Fitting a nanobody to a helical surface of a bAvd-like protein

A helical surface that mixes greasy, polar and charged side chains poses an awkward chemical problem. A binder has to cover the nonpolar parts without stranding the polar ones, which give up water when they are buried. Our target, a bacterial bAvd-like domain-containing protein, presents such a surface, and our binder is a nanobody of 116 residues.

Target sequence: MSTNTTNPQAAIHHKCRELILLLNVNLNHFPRHEKYGLCQEIRQAVYDVLAGIVECQKRYHNKTSLSKLDVRHEQLRTFVNLAFELGYFEFEHHKRARSAAESLRRYTAVSVLINELGAMIGGWIRSLRASPQAE

Starting nanobody: EVQLQASGGGLVQAGGSLRLSCAASRSVIARAINGWYRQAPGKQRELVASINPFGTTAYPDSVKGRFAISRDNAENTVYLQMNSLKPEDTAVYYCNTELTPTLQFWGQGTQVTVSS

In silico complex, binder last:
């Protein structure tokens, strides 16, 4: 059995999938009036990030695609932060009562993944700046 | 593997105070979501204090203003200061360190009993 080594492109894809799984769990508990509002915006944003990662991996010249991915990621962060500000992470789940402590925990778990994904995107962008053949 | 050792529980009269400690066997407290949970007989486990890697804290209304979570990253320890204790605070208290949603560690629990 080969030992897996860190592959930056595989790592970013795995991180994004981890984020999607966690976001969908939380989004299922947001208020119904946001189903076609902020919930839909967040789901679309994170799926757009995943699609953008795939596009960047498949394109030979991917500077423009990476710039678009960076924007999509920041849009996702903005929507998630708004959801926290609006109190949408404060919900009853598995009969655990609503509380600000649960809201902070849930938001933090998502926010950390968003930040880690952002660091990976930023690192990818910086690796292109080190290339002498700027596109 | 992270091991968490919870301590500081005991019997206290209503209105009293206790300070719980949770020592981690590895240096993880600073980058984790740390929390204190409690569970009374016949009740679901409840998160009563949370501190995130950024130092932000939060509490449910039932304990807000009475409980304070803190951490000492150099000592790899999390604390829960419990003031103005009430009989309904009687429970086993557990510390939790969450590195990821699927990678969490729990202390063994420490009993807090508040008599009227």
């Amino acid at each position: 059995m080969s030992t897996n080594t860190t592959n930056p492109q595989a790592a970013i894809h795995h991180k994004c999938r981890e984020l999607i799984l966690l976001l969908n769990v939380n989004l299922n508990h947001f208020p119904r009036h946001e189903k076609y509002g902020l919930c839909q915006e967040i789901r679309q944003a994170v799926y757009d990030v995943l699609a953008g990662i795939v596009e960047c991996q498949k394109r030979y010249h991917n500077k423009t695609s990476l710039s678009k991915l960076d924007v999509r990621h920041e849009q996702l962060r903005t929507f998630v932060n708004l959801a926290f500000e609006l109190g949408y992470f404060e919900f009853e789940h598995h009969k655990r009562a609503r509380s600000a402590a649960e809201s902070l925990r849930r938001y933090t778990a998502v926010s950390v993944l968003i930040n880690e994904l952002g660091a990976m995107i930023g690192g990818w962008i910086r690796s292109l700046r080190a290339s002498p053949q700027a596109e | 593997e992270v091991q968490l050792q919870a301590s500081g529980g005991g019997l206290v009269q209503a209105g009293g105070s206790l300070r719980l400690s949770c020592a981690a066997s590895r240096s993880v407290i600073a980058r984790a979501i740390n929390g204190w949970y409690r569970q009374a007989p016949g009740k679901q486990r409840e998160l009563v204090a949370s501190i995130n890697p950024f130092g932000t804290t939060a509490y449910p209304d039932s304990v807000k203003g009475r409980f304070a979570i803190s951490r000492d990253n150099a000592e790899n320890t999390v604390y829960l200061q419990m003031n103005s204790l009430k009989p309904e605070d009687t429970a086993v208290y557990y510390c939790n360190t969450e590195l990821t949603p699927t990678l969490q560690f729990w202390g063994q629990g420490t009993q807090v009993t508040v008599s009227s």

Every structure and outcome here comes from a computer prediction of the interface, and none from an experiment. Residues are numbered sequentially along each chain, with no antibody numbering scheme.

At the start, the nanobody's I33, in the CDR1 loop, rests against target R105, T108 and A109, and framework residue L47 covers target A101, E102 and R105. In CDR2, N52 hydrogen bonds to target T108, while in CDR3, E98 forms a salt bridge with target R105. Each candidate makes one or two swaps in the best design so far and is compared with it.

We begin with S50G and T56I, both in CDR2, which give a predicted gain. Binder S50 lay against target A101, whereas glycine only grazes L104. Position 56 moves from target L104 to F84 and Y107, and binder A58 loses its contact with target A100. Isoleucine plausibly suits those aromatic rings better than a polar threonine would, but the swaps arrive together, so neither can take the credit. Both are carried forward.

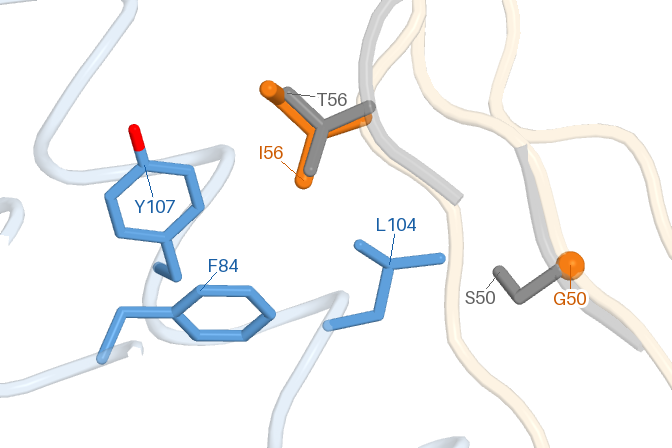
S50G and T56I near target F84, L104 and Y107, with the old binder laid onto the new pose, old side chains in gray, new ones in orange and target residues in blue. Here and below, any dashes link polar atoms that lie close in one sampled model; the description keeps to bonds found in a majority of the models.

With F54Y, in CDR2, computed binding stays about level. Both rings lie against target S111, V112 and N115, and the added hydroxyl brings no new contact. The best design so far keeps its phenylalanine.

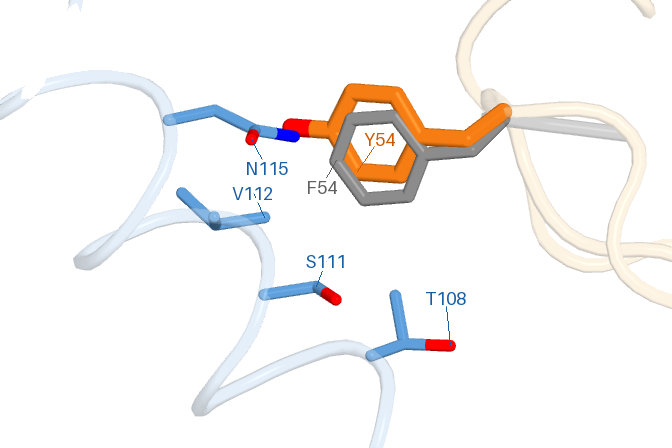
F54Y beside target T108, S111, V112 and N115.

The CDR1 swap I33L makes a poorer predicted binder. In the current design, isoleucine sits against target R105 and T108; leucine reaches L104 and R105 but lets go of T108. The two side chains are isomers, so the likely issue is shape, with the shifted branch covering this patch less well. I33 stays.

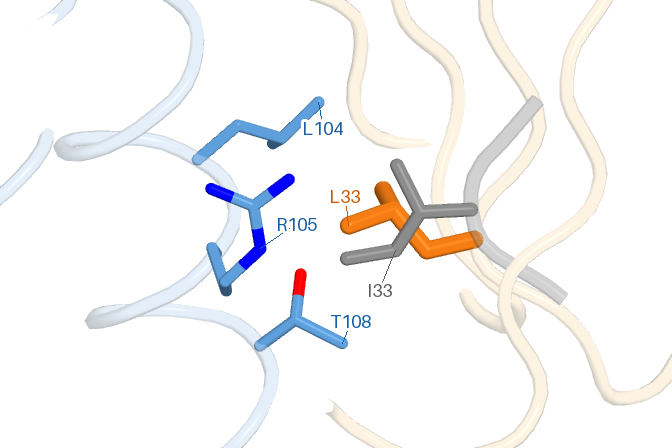
I33L with target L104, R105 and T108.

I51D, in CDR2, brings a large predicted loss. Either side chain only brushes target L104, so the contacts do not explain it. This position usually points into a nanobody's own core, and a charge there may unsettle the base of the loop. The swap is discarded.

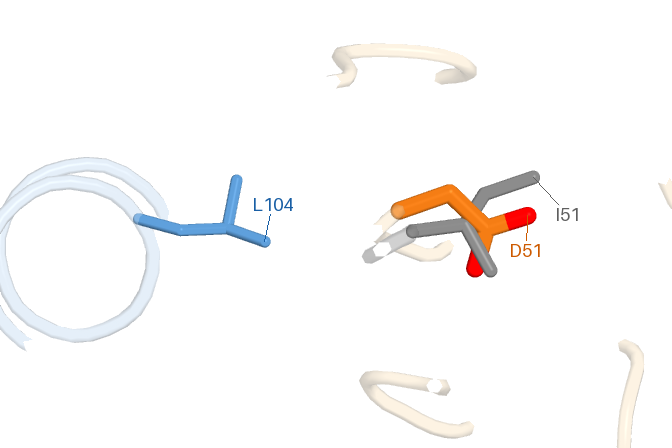
I51D near target L104.

When the CDR2 swap is F54H, computed binding goes down. Histidine keeps the phenylalanine's contacts with target S111, V112 and N115 and even adds hydrogen bonds to S111 and N115. Perhaps those bonds fail to repay the cost of stripping water from a smaller, more polar ring. Extra hydrogen bonds do not guarantee a better design, and F54 remains.

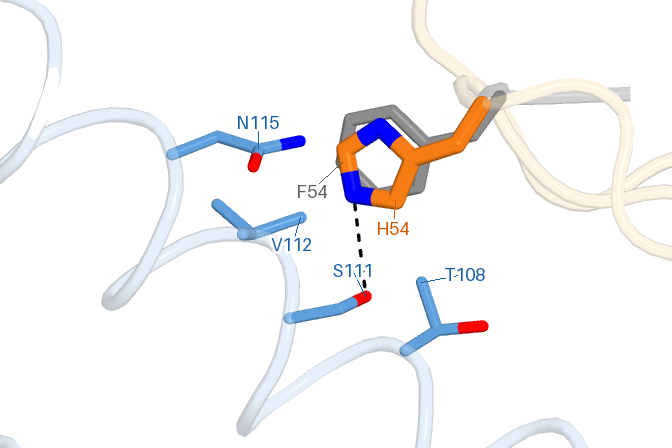
F54H alongside target T108, S111, V112 and N115.

The candidate with G50Y and A58N, both in CDR2, is expected to be a much weaker binder. Beforehand, G50 lightly touches target L104 and A58 sits snugly against it. Afterward the prediction cannot place the binder reliably, so there are no new contacts to read. Crowding is a reasonable guess, since two small residues grow, but either swap could be responsible. Neither is kept.

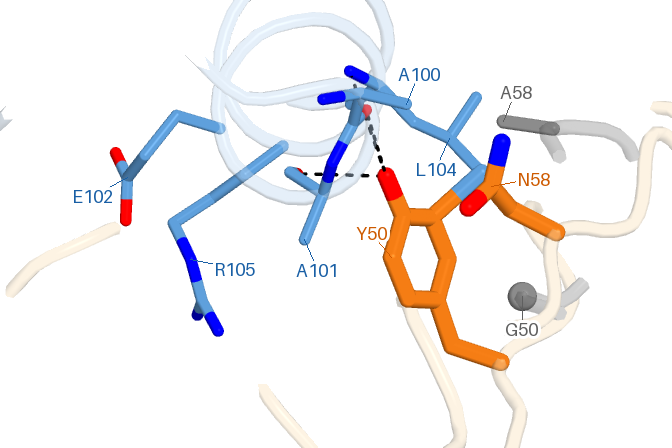
G50Y and A58N with target A100, A101, E102, L104 and R105.

F54K, again in CDR2, is far inferior by the score. The ring's contacts with target S111, V112 and N115 dwindle to a faint touch on N115. A flexible, charged lysine seems a poor substitute for a flat surface here, and the best design so far is unchanged.

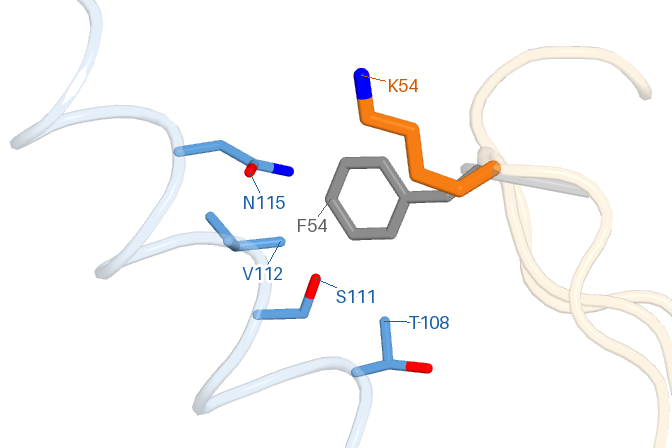
F54K next to target T108, S111, V112 and N115.

Combining P53L and F54Y in CDR2 yields a better predicted binder. Proline just reaches target T108, and leucine lightly touches both T108 and V112. Tyrosine retains the ring's contacts with target S111, V112 and N115 and now hydrogen bonds to N115. Since F54Y alone changed little, leucine appears to matter, perhaps by freeing the backbone so that the tyrosine can settle. We have not seen P53L alone, so the benefit may need both. The pair is carried forward.

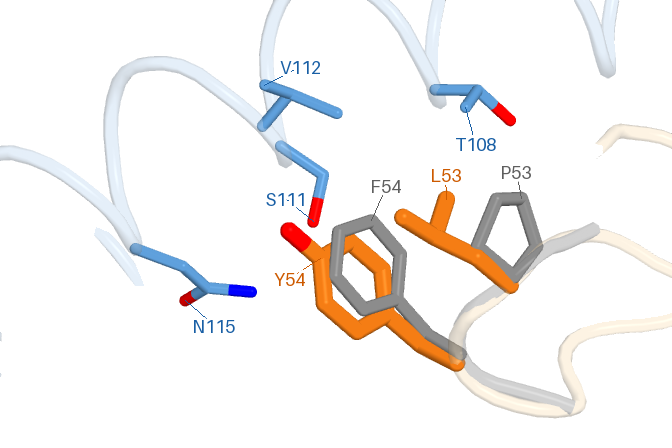
P53L and F54Y with target T108, S111, V112 and N115.

Computed binding falls sharply with I51H in CDR2 and E98W in CDR3. Position 51 stays at the fringe of target L104. Tryptophan still lies against target R105, but it cannot form the salt bridge that glutamate made. Losing that charge pair is a plausible cause, although position 51 has already proved sensitive and the two effects cannot be separated. Both swaps are dropped.

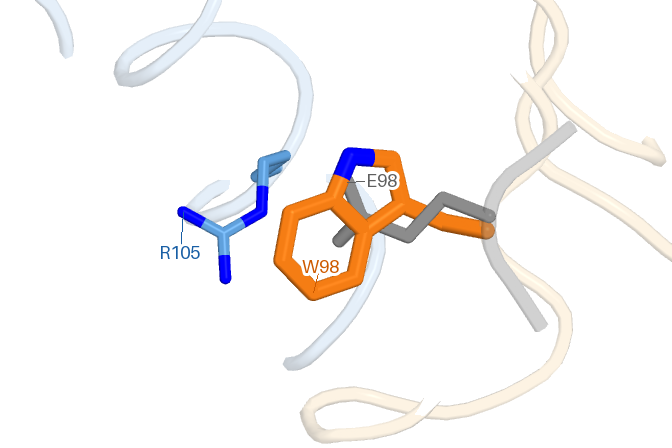
E98W beside target R105.

I51V with N52H, both in CDR2, produces a large predicted loss. Valine, like isoleucine, hardly meets target L104. Binder N52 lay against target L104 and T108 and hydrogen bonded to T108; histidine keeps the packing and adds Y107, but loses the bond. The hydrogen bond from binder Y54 to target N115 also disappears. The bulkier ring may displace the loop, though a contribution from valine cannot be excluded. I51 and N52 stay.

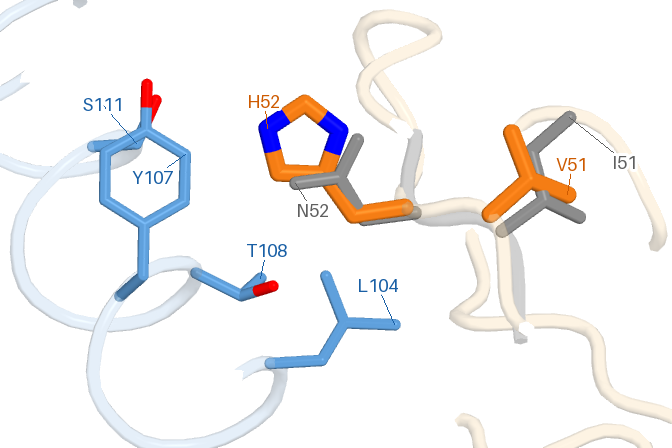
I51V and N52H near target L104, Y107, T108 and S111.

T57V and Y59S, in CDR2, leave the score essentially unchanged. Before and after, position 57 only skims target F84, and position 59 only skims A100. Both seem too peripheral for their chemistry to count for much, and the swaps are not adopted.

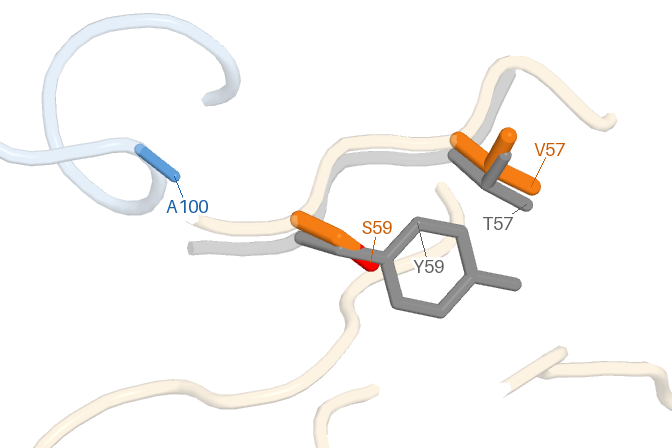
T57V and Y59S with target A100.

With I33F, in CDR1, computed binding goes up. Phenylalanine touches the same target residues that isoleucine does in the current design, L104, R105 and T108, but the whole pose shifts. The framework becomes more involved: binder Y37 lies against target R96 and hydrogen bonds to it, and binder Q44 meets target K95. In exchange, binder L47 leaves target A100, and binder Y54 no longer nestles against V112 and N115. The broad ring may cover its patch more fully while tilting the nanobody toward the target's loop. This candidate becomes the best design so far.

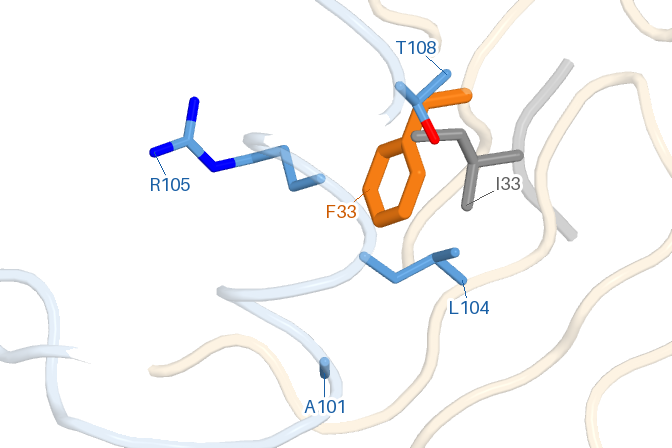
I33F among target A101, L104, R105 and T108.

The CDR2 swap Y59F is neither a predicted gain nor a loss. Both rings make only glancing contact with target A100 and A101, so the hydroxyl appears to do little at the interface. Y59 is retained.

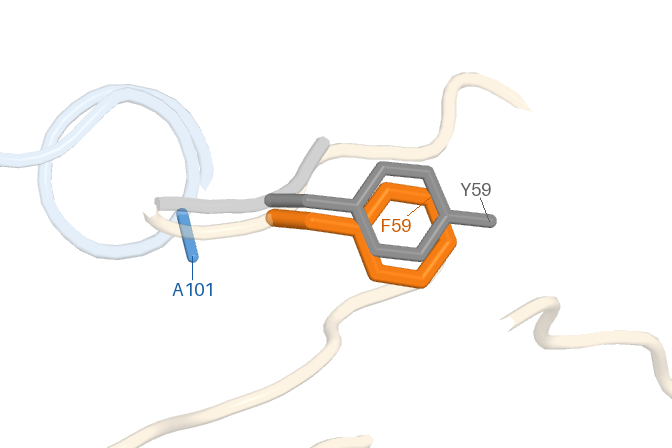
Y59F near target A101.

I56M, also in CDR2, scores about the same as the best design so far. In the current pose isoleucine rests on target L104, while the longer methionine spans F84, L104 and Y107. Meanwhile binder N52 loses its contact with L104. The changes may offset each other, and either nonpolar side chain seems acceptable. I56 stays.

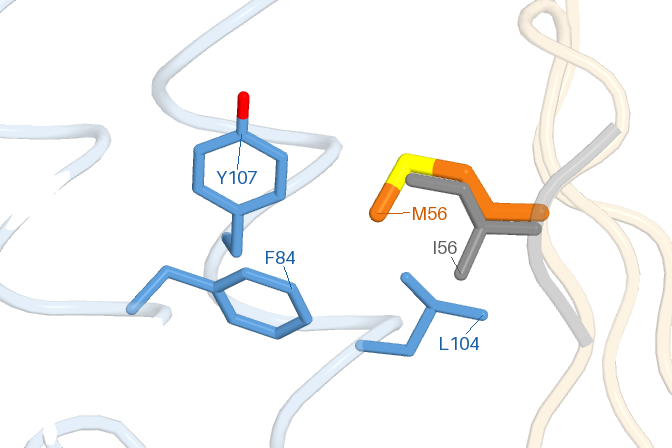
I56M with target F84, L104 and Y107.

F33P in CDR1 together with G50E in CDR2 makes a far poorer predicted binder. The ring had covered target L104, R105 and T108, with glycine at the edge of L104, but the new candidate has no dependable pose. Proline removes the ring and constrains the backbone, and glutamate brings bulk and charge near a leucine. Either could do the damage, and neither is kept.

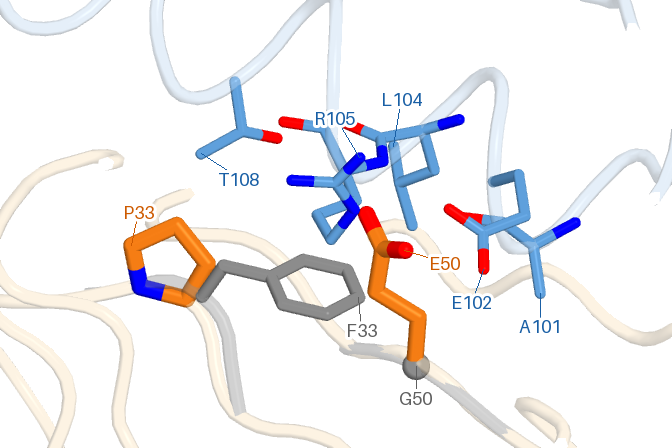
F33P and G50E laid onto the earlier design's pose, with target A101, E102, L104, R105 and T108.

For F33D in CDR1 and L99V in CDR3, the predicted loss is large. Binder F33 had lain across target L104, R105 and T108, whereas L99 scarcely reached V112. The new complex is too uncertain for us to assign contacts. One might expect aspartate to pair with R105, but it offers little nonpolar surface in place of the ring. That makes it the likelier culprit, though the pair does not isolate it. Both swaps are discarded.

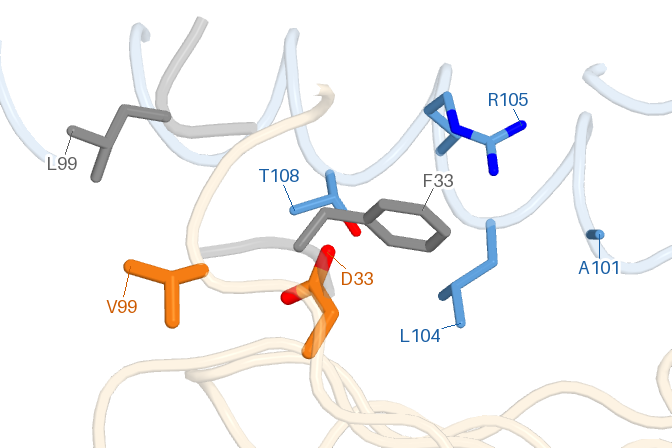
F33D and L99V with target A101, L104, R105 and T108.

F33S, on its own in CDR1, is expected to bind much more weakly. Serine gives up target L104 and R105 and keeps only a slight touch on T108. The contacts of binder Y37 with target R96 and of binder Q44 with target K95 vanish too. This supports the inference that the ring both covers its own patch and holds the pose that brings the framework into play. F33 stays.

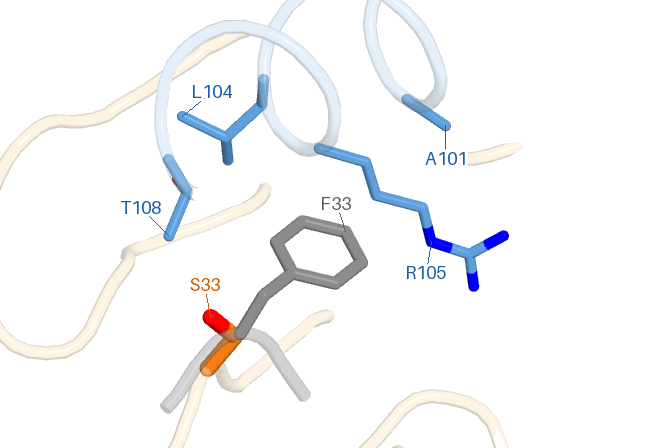
F33S beside target A101, L104, R105 and T108.

The best design overall is the one completed by I33F. It carries I33F, S50G, P53L, F54Y and T56I, has a confidently modelled interface, and is a far better predicted binder than the starting nanobody.

Final nanobody: EVQLQASGGGLVQAGGSLRLSCAASRSVIARAFNGWYRQAPGKQRELVAGINLYGITAYPDSVKGRFAISRDNAENTVYLQMNSLKPEDTAVYYCNTELTPTLQFWGQGTQVTVSS

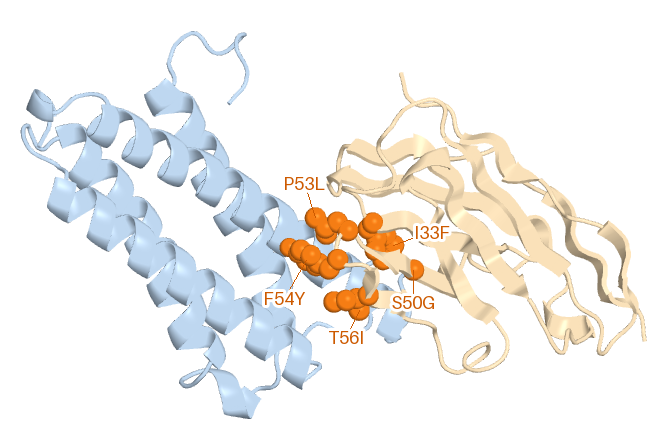
The whole final complex, with the target in pale blue, the binder in pale orange and the side chains that differ from the start as orange spheres.

What does this target want? The predictions favor a binder centered on target L104, R105 and T108, with a large nonpolar side chain at binder position 33. Phenylalanine does best among those tried, and isoleucine beats leucine. Around it, the favored design pairs binder E98 with target R105 in a salt bridge and binder N52 with target T108 in a hydrogen bond, although those two were replaced only in double swaps.

Along the helix, the predictions favor phenylalanine or tyrosine at binder position 54, best as Y54 beside L53. In the final pose the tyrosine hydrogen bonds to target S111 and N115, and the leucine covers V112. Near target L104, isoleucine or methionine serves at position 56, with small residues at 50 and 58. Binder L47 covers target A101, E102 and R105, and binder Y37, Q44 and P101 reach target R96, K95 and L22 respectively, though none of these four was varied.

The predictions argue against small or polar residues at binder position 33, histidine or lysine at 54, and aspartate in place of I51. With less certainty, they also warn against enlarging 50, 52 or 58 and against removing the charge at 98. Positions 57 and 59 tolerate the swaps tried but show no predicted gain from them.